Designing a minibinder against an Acidilobus PadR-family protein

The target is a transcription regulator PadR N-terminal domain-containing protein from Acidilobus. Its site combines aromatic, aliphatic and charged side chains on helices with two loop stretches, one near the N-terminus and one bearing a tryptophan.

Target sequence: MQREAAEVTGSTRYRDTLIWLMLLILSQRPMHGYEIIKRIKDITASQWKPAAGSIYPLLSYMKDLGLIDVVVVEEEGVRGGRKIVYALTDRGWQQLNEILARKVQIYANFLDLIADSSLKALEEHGFADSAKALRTKLLEWATQFQKRLAEG

Starting binder: MSKEEQRKIQFAGVIEGIKKTGTASPEVIKALEDALENGDYKAFKKILRAEFLDPDEEDDGDSEEGLNKFMFKLFFTYPDIFIYFVKYMRRVQ

In silico complex, binder last:
Amino acid sequence: MQREAAEVTGSTRYRDTLIWLMLLILSQRPMHGYEIIKRIKDITASQWKPAAGSIYPLLSYMKDLGLIDVVVVEEEGVRGGRKIVYALTDRGWQQLNEILARKVQIYANFLDLIADSSLKALEEHGFADSAKALRTKLLEWATQFQKRLAEG
Amino acid sequence: MSKEEQRKIQFAGVIEGIKKTGTASPEVIKALEDALENGDYKAFKKILRAEFLDPDEEDDGDSEEGLNKFMFKLFFTYPDIFIYFVKYMRRVQ
């Protein structure tokens, strides 16, 4: 019987998707596991709250690969418990850097497809007010996004 | 169109996307088709979780909100499947 510390489940592509999201989230600051779960939920507008049973084995796996490491922050308090905080290693930063542009492009293409198809559908079926509202929202988003890029 | 009919069409679109992208074996596709034909959406989602997502994840439930969360995870993970899903949905509307 082989003893594996935290056996990862899920398809390869599902795991890779969570791993890159976790790398991106940890690039913001070091976090403990429940914060990572909350951040995925926040980023996906509550459409995806990964189970602890999915995330903690992946954290162990990413640590074994050298992508993240543990930064233990002891808290003073009545419970005396330790909080396990994870941070990117240099290898974790390198991996994020290698994949980030491609991932951004994939999801930008997604937005383009959804936006174009939605506008066409609304216009073709006579929902002119809805199409105008959606176009306005997209333009507002694009304008603010452009401003953020120019400032950065 | 009833919610049941809408669900069947959406899941048929998922199968179409899987076929077009070549992301599952013929055996998995057959199992999905059988589940859909029988209206067994719990089995359908279970097969998808096992093959495309994570079998250990909880069912998001049968509500519209639960279905939307399930589809979000699938399409976010498999943008290529989503492309063909959209094409299918436009054709059958």
């Amino acid at each position: 019987m082989q003893r594996e510390a935290a056996e990862v489940t899920g398809s390869t592509r599902y795991r890779d998707t969570l791993i890159w999201l976790m790398l991106l989230i940890l690039s913001q600051r070091p976090m403990h596991g429940y914060e990572i779960i909350k951040r995925i939920k926040d980023i996906t507008a509550s459409q995806w709250k990964p189970a602890a049973g999915s995330i903690y084995p992946l954290l162990s796996y990413m640590k074994d690969l050298g992508l993240i490491d543990v930064v233990v922050v002891e808290e003073e308090g009545v419970r005396g418990g330790r909080k396990i905080v994870y941070a990117l290693t240099d290898r974790g930063w390198q991996q994020l850097n290698e994949i980030l542009a491609r991932k951004v492009q994939i999801y930008a293409n997604f937005l383009d497809l959804i936006a174009d198809s939605s506008l066409k559908a609304l216009e073709e079926h006579g929902f002119a007010d809805s199409a105008k509202a959606l176009r306005t929202k997209l333009l507002e988003w694009a304008t603010q996004f452009q401003k953020r890029l120019a400032e950065g | 169109m009833s919610k049941e009919e809408q669900r069947k069409i959406q899941f048929a679109g998922v199968i179409e996307g899987i076929k077009k992208t070549g992301t599952a074996s013929p055996e998995v596709i057959k199992a999905l088709e059988d589940a859909l034909e029988n209206g067994d959406y719990k089995a359908f989602k279970k097969i998808l979780r096992a093959e495309f997502l994570d079998p250990d994840e909880e069912d998001d439930g049968d509500s519209e909100e639960g279905l939307n969360k399930f589809m979000f995870k699938l399409f976010f993970t498999y943008p290529d499947i989503f492309i063909y899903f959209v094409k299918y949905m436009r054709r059958v509307q």

All structures here are modelled, and every outcome comes from a calculation on the predicted interface, not from a measurement. Each mutant is made from, and compared with, the best binder so far, called the template.

1. What happens on changing binder tyrosine 78 to aspartate? Result: Predicted affinity is lower. The loop tyrosine hydrogen-bonds to target Ser11 and lies against target Arg13. Aspartate loses the hydrogen bond and forms a salt bridge with Arg13, while binder Asp80 loses its own. The new charge pair seems merely to replace an existing one.

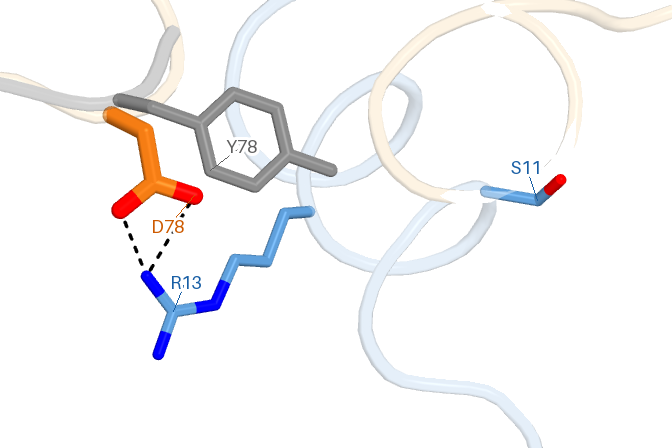
Tyrosine 78 to aspartate beside target Ser11 and Arg13, with the old side chain gray, the new one orange and target residues blue. In every panel, a dashed line is a polar contact in that particular model; the text goes by what most predictions agree on, which may be fewer bonds.

2. How does the binder fare with aspartate 54 to valine? Result: It is predicted to bind more weakly. Valine keeps this loop position against target Gly10 and Tyr14, but its nonpolar side chain cannot make aspartate's hydrogen bonds to target Thr9 and Ser54. The bond from binder Glu57 to target Tyr14 also disappears.

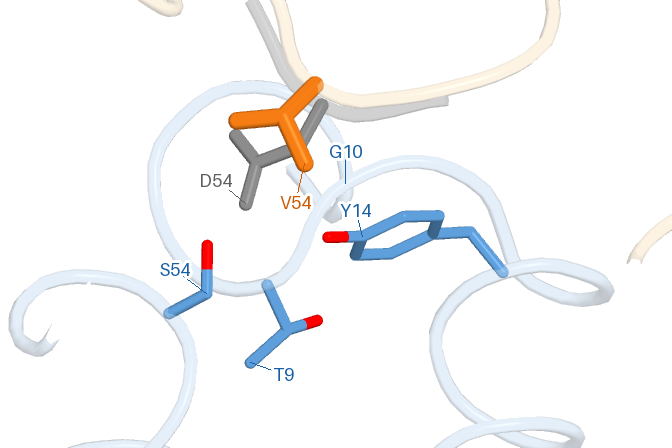
Aspartate 54 to valine, with target Thr9, Gly10, Tyr14 and Ser54.

3. What follows from combining phenylalanine 72 to isoleucine, phenylalanine 75 to tyrosine and isoleucine 83 to tryptophan? Result: A large predicted loss. In the template, Phe72 in helix 4 rests against target Thr44, Gln47 and Trp48, while binder Phe75 and Ile83 only graze target Phe110 and Leu113, respectively. The mutant cannot be placed reliably, so its contacts are unknown and no single change can be blamed.

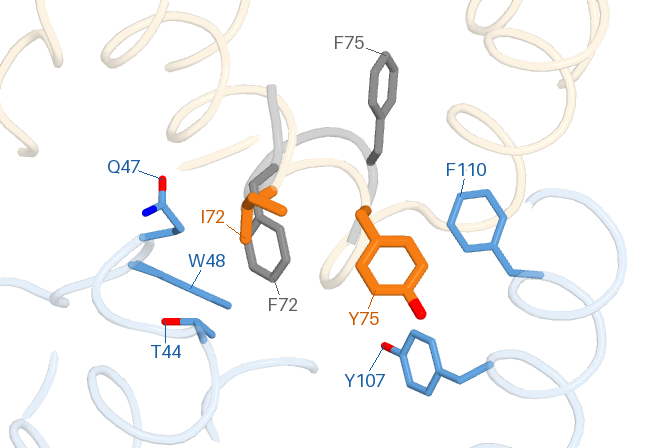
Phenylalanine 72 to isoleucine and phenylalanine 75 to tyrosine, with target Thr44, Gln47, Trp48, Tyr107 and Phe110.

4. What about phenylalanine 76 to methionine with aspartate 80 to glutamine? Result: The pair is strongly disfavored by the calculation, and the binder's position becomes uncertain. The changes remove a ring nestled among target Thr17, Leu21, Trp48 and Tyr107, and the charge paired with target Arg13. Either could matter.

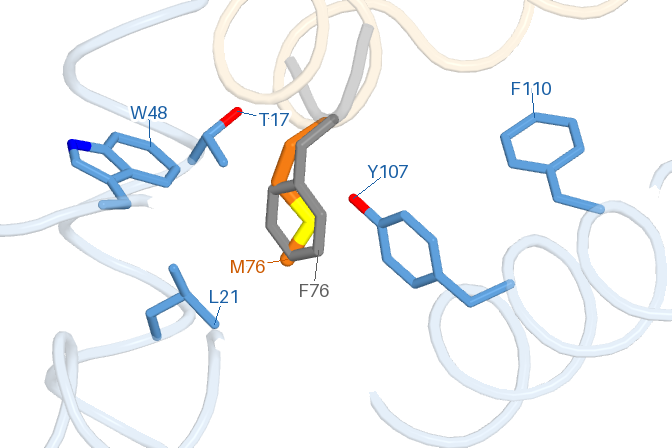
Phenylalanine 76 to methionine, with target Thr17, Leu21, Trp48 and Tyr107.

5. What is the effect of arginine 90 to glutamine in helix 5? Result: Predicted affinity is about the same, and the template stays. The salt bridge to target Glu124 gives way to a faint contact with target Ser117, suggesting that the bridge contributes little.

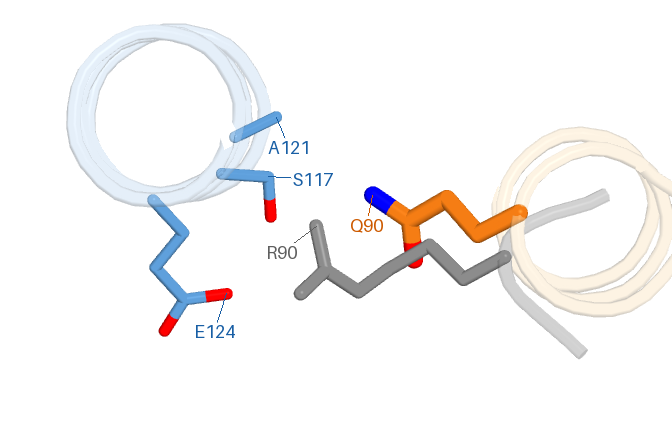
Arginine 90 to glutamine, with target Ser117, Ala121 and Glu124.

6. How does aspartate 56 to leucine fare alongside arginine 90 to methionine? Result: The calculation shows no real preference, so neither is kept. Leucine meets target Thr9 and Gly53, where aspartate only brushes Thr9. Methionine rests against target Ser117 but cannot pair with target Glu124. These effects may be small or may cancel.

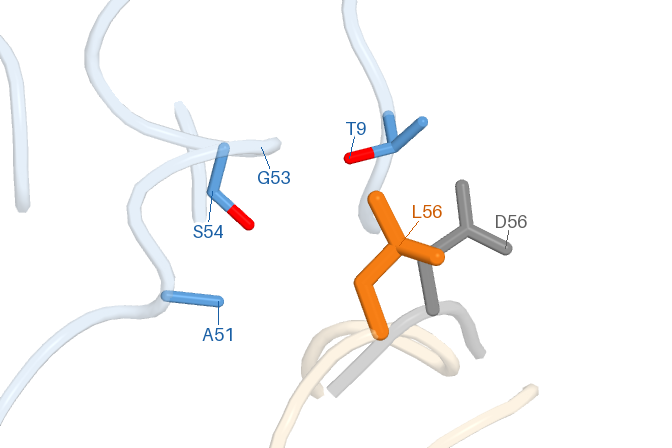
Aspartate 56 to leucine, with target Thr9, Ala51, Gly53 and Ser54.

7. What does phenylalanine 76 to valine do? Result: The mutant is predicted to bind worse. Valine retains the contact and backbone hydrogen bond with target Tyr107 but no longer reaches target Thr17, Leu21 or Trp48. The smaller side chain probably leaves this largely hydrophobic pocket underfilled.

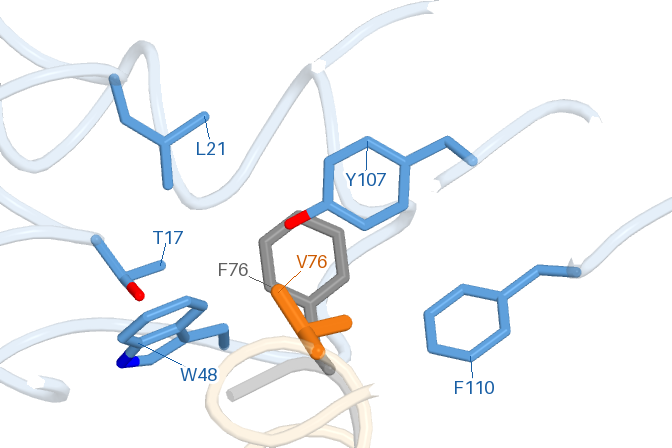
Phenylalanine 76 to valine, with target Thr17, Leu21, Trp48 and Tyr107.

8. What comes of aspartate 56 to asparagine? Result: Predicted affinity is higher, and this mutant becomes the template. A marginal loop contact with target Thr9 becomes a hydrogen bond, and binder Glu57 gains one to the backbone of target Ala51. The neutral amide may suit this spot because it can donate hydrogen bonds as well as accept them.

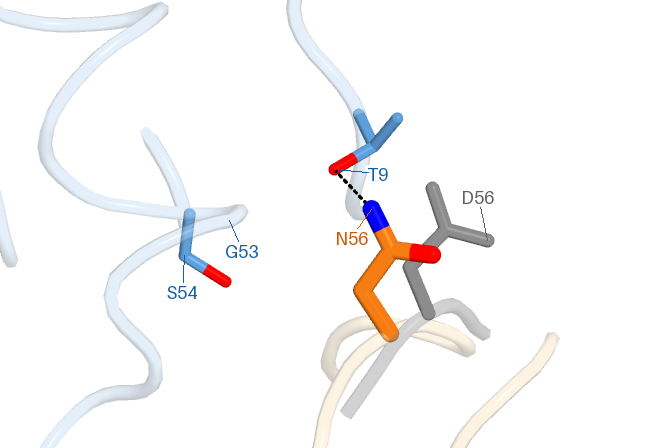
Aspartate 56 to asparagine, with target Thr9, Gly53 and Ser54.

9. How does aspartate 54 to histidine compare? Result: A predicted loss. Histidine stays against the same target patch and bonds to the backbone of target Val8, but gives up the hydrogen bonds to target Thr9 and Ser54. Binder Asn56 also loses its bond to Thr9. As with valine, contact alone apparently cannot replace aspartate's polar network.

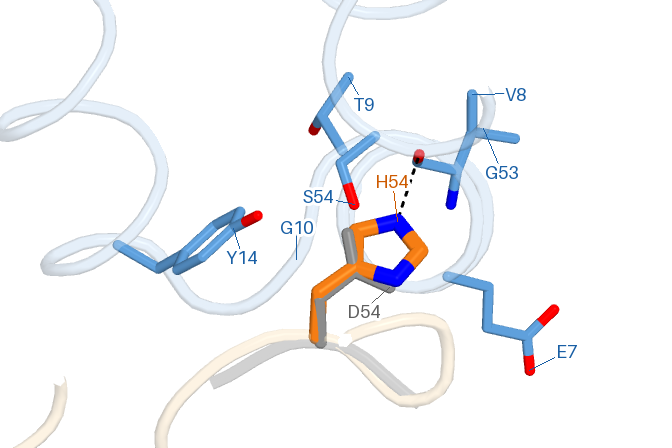
Aspartate 54 to histidine, with target Val8, Thr9, Gly10, Tyr14 and Ser54.

10. What happens with threonine 77 to valine plus isoleucine 83 to phenylalanine? Result: The mutant is predicted to bind more tightly, and both changes are carried forward. Valine, in helix 4, keeps threonine's contacts with target Arg13 and Tyr14 and adds target Thr17 and Trp48. Position 83 only skims target Leu113 before and after. A methyl replacing a hydroxyl near aromatic rings plausibly helps, though neither change is tested alone.

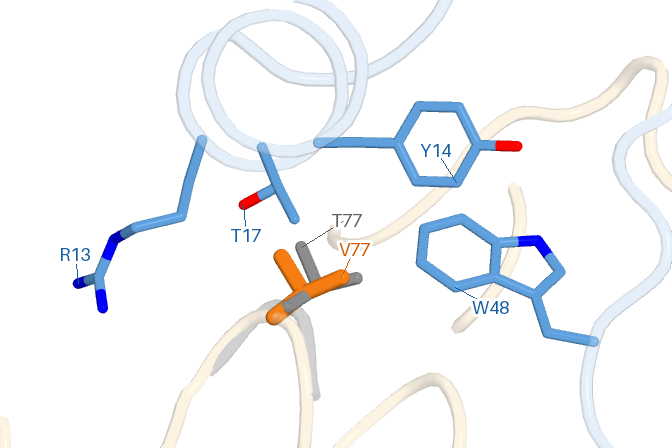
Threonine 77 to valine, with target Arg13, Tyr14, Thr17 and Trp48.

11. What follows from aspartate 54 to lysine, phenylalanine 72 to leucine and phenylalanine 75 to leucine? Result: Predicted affinity is far lower, with no dependable model of the complex. Lysine reverses the charge beside target Thr9 and Ser54, while the leucines replace rings that meet target Trp48 and Phe110. Their separate effects are unresolved.

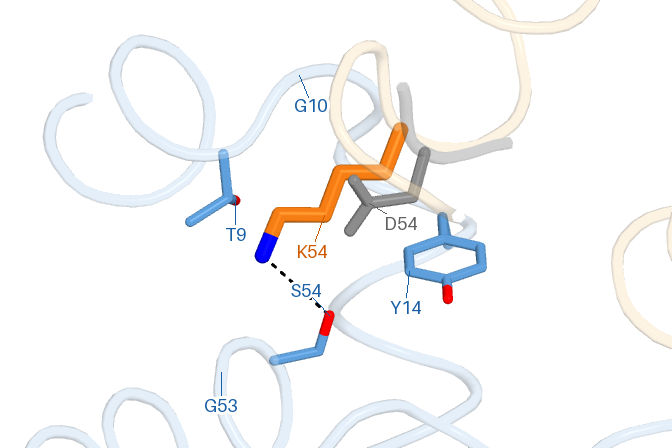
Aspartate 54 to lysine, with target Thr9, Gly10, Tyr14 and Ser54.

12. What does glutamate 51 to aspartate do in helix 3? Result: Predicted binding is essentially unchanged, and the template stands. Both acids make only glancing contact with target Ser11, so shortening the side chain has little to disturb.

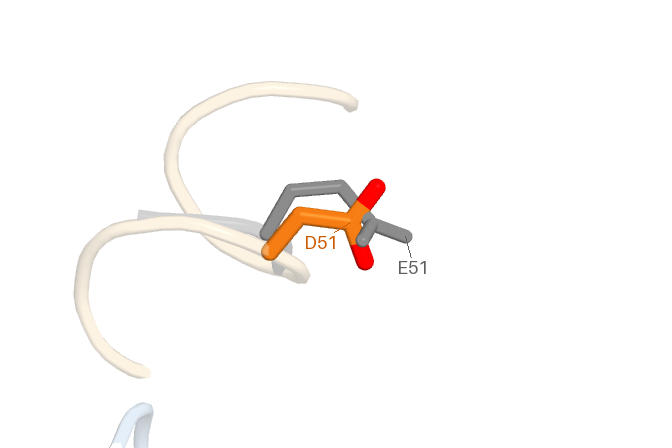
Glutamate 51 to aspartate, with no target residue near enough to draw.

13. How do phenylalanine 52 to leucine, asparagine 68 to serine and phenylalanine 82 to glycine fare together? Result: They are favored by the calculation and enter the template. Position 52 keeps its backbone hydrogen bond to target Ser11, and position 68 still just brushes target Gln47. Glycine gives up the ring's packing against target Phe110, Leu113 and Ile114, retaining only a faint touch on Phe110. Elsewhere, binder Asn56 gains a bond to the backbone of target Gly53, and binder Arg90 settles against target Ser117. The binder may sit differently, but contacts at the changed positions do not explain the gain.

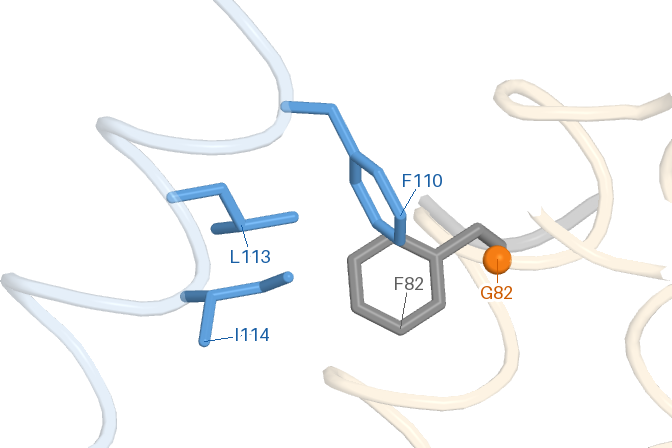
Phenylalanine 82 to glycine, with target Phe110, Leu113 and Ile114.

14. What about valine 77 to methionine with arginine 90 to proline? Result: The mutant is predicted to bind far more weakly. Methionine trades target Arg13 for Leu18, and proline loses arginine's contacts with target Ser117 and Glu124. Although some new contacts form, hydrogen bonds vanish from binder Leu52 and Leu53 to target Ser11, and from binder Asp54 to target Thr9. The longer methionine may shift the interface, or proline may distort helix 5.

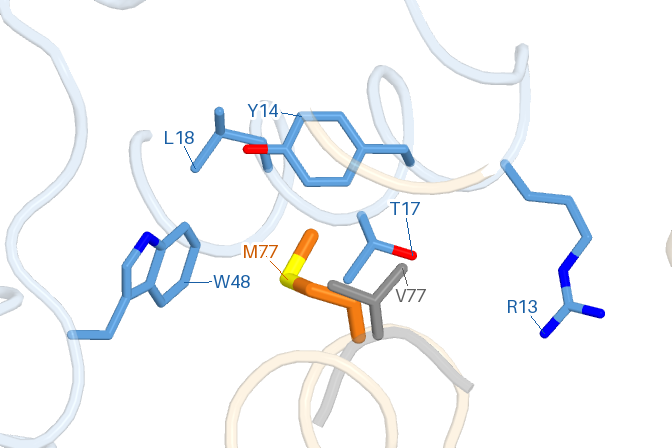
Valine 77 to methionine, with target Arg13, Tyr14, Thr17, Leu18 and Trp48.

15. What is the effect of lysine 45 to arginine? Result: Predicted affinity holds roughly level, and the change is not adopted. This helix 3 position keeps its positive charge and has no consistent target contact with either residue.

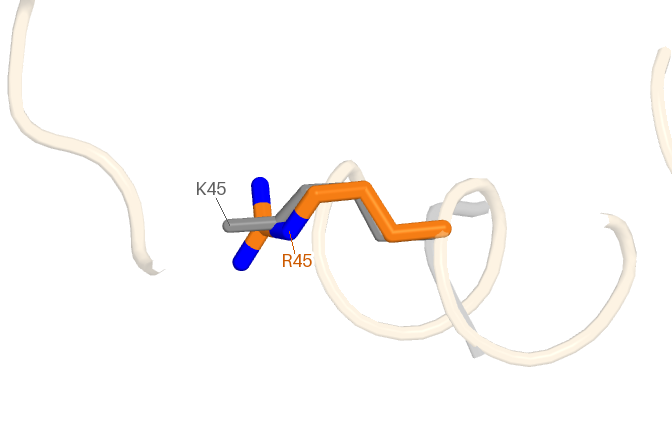
Lysine 45 to arginine, with no target residue within drawing range.

16. How does methionine 71 to leucine compare? Result: There is no clear predicted gain or loss, so the template stays. Neither side chain in helix 4 engages the target steadily. Binder Val77 gains a backbone hydrogen bond to target Arg13, without evident benefit.

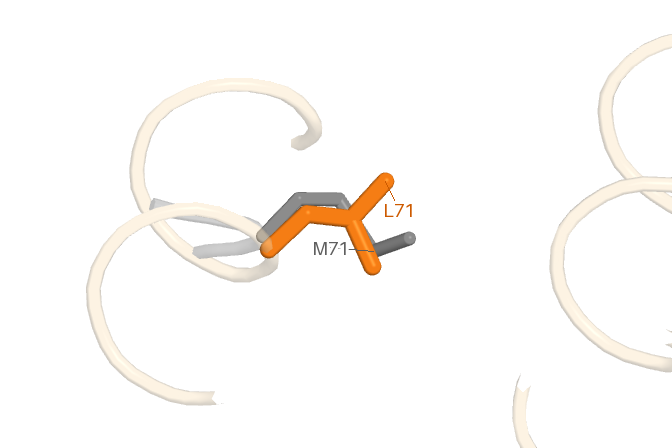
Methionine 71 to leucine, with no target residue close enough to show.

The best design is mutant 13, which has a confidently modelled interface and is predicted to bind far better than the start. It carries phenylalanine 52 to leucine, aspartate 56 to asparagine, asparagine 68 to serine, threonine 77 to valine, phenylalanine 82 to glycine and isoleucine 83 to phenylalanine.

Final binder: MSKEEQRKIQFAGVIEGIKKTGTASPEVIKALEDALENGDYKAFKKILRAELLDPNEEDDGDSEEGLSKFMFKLFFVYPDIGFYFVKYMRRVQ

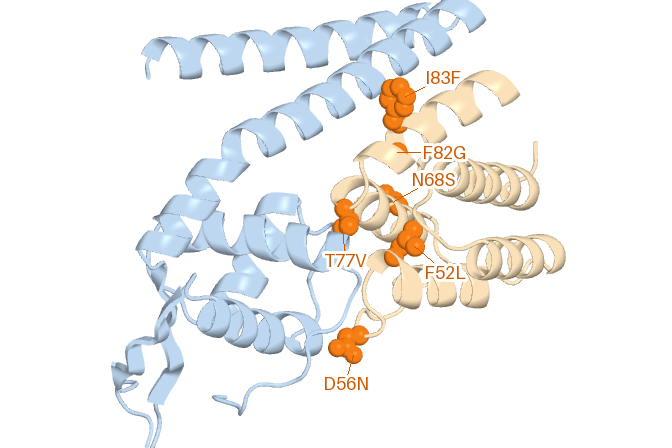
The final complex, with the target pale blue, the binder pale orange and side chains that differ from the start as orange spheres.

The predictions favor a hydrophobic face on binder helix 4 around target Trp48: a large ring at 76, probably a compact nonpolar residue at 77, and probably phenylalanines at 72 and 75, though the last three positions change only in combinations. They also favor polar loop residues: binder Asp54 bonding to target Thr9 and Ser54, binder Asn56 to target Thr9 and Gly53, and binder Tyr78 to target Ser11. Nearby, binder Asp80 supplies the negative charge for target Arg13.

Conservative changes at binder positions 45, 51 and 71 make little predicted difference, and neither the salt bridge at 90 nor the ring at 82 appears essential. The calculations argue against valine or histidine at 54, a small side chain at 76 and aspartate at 78, and strongly against combining methionine at 77 with proline at 90.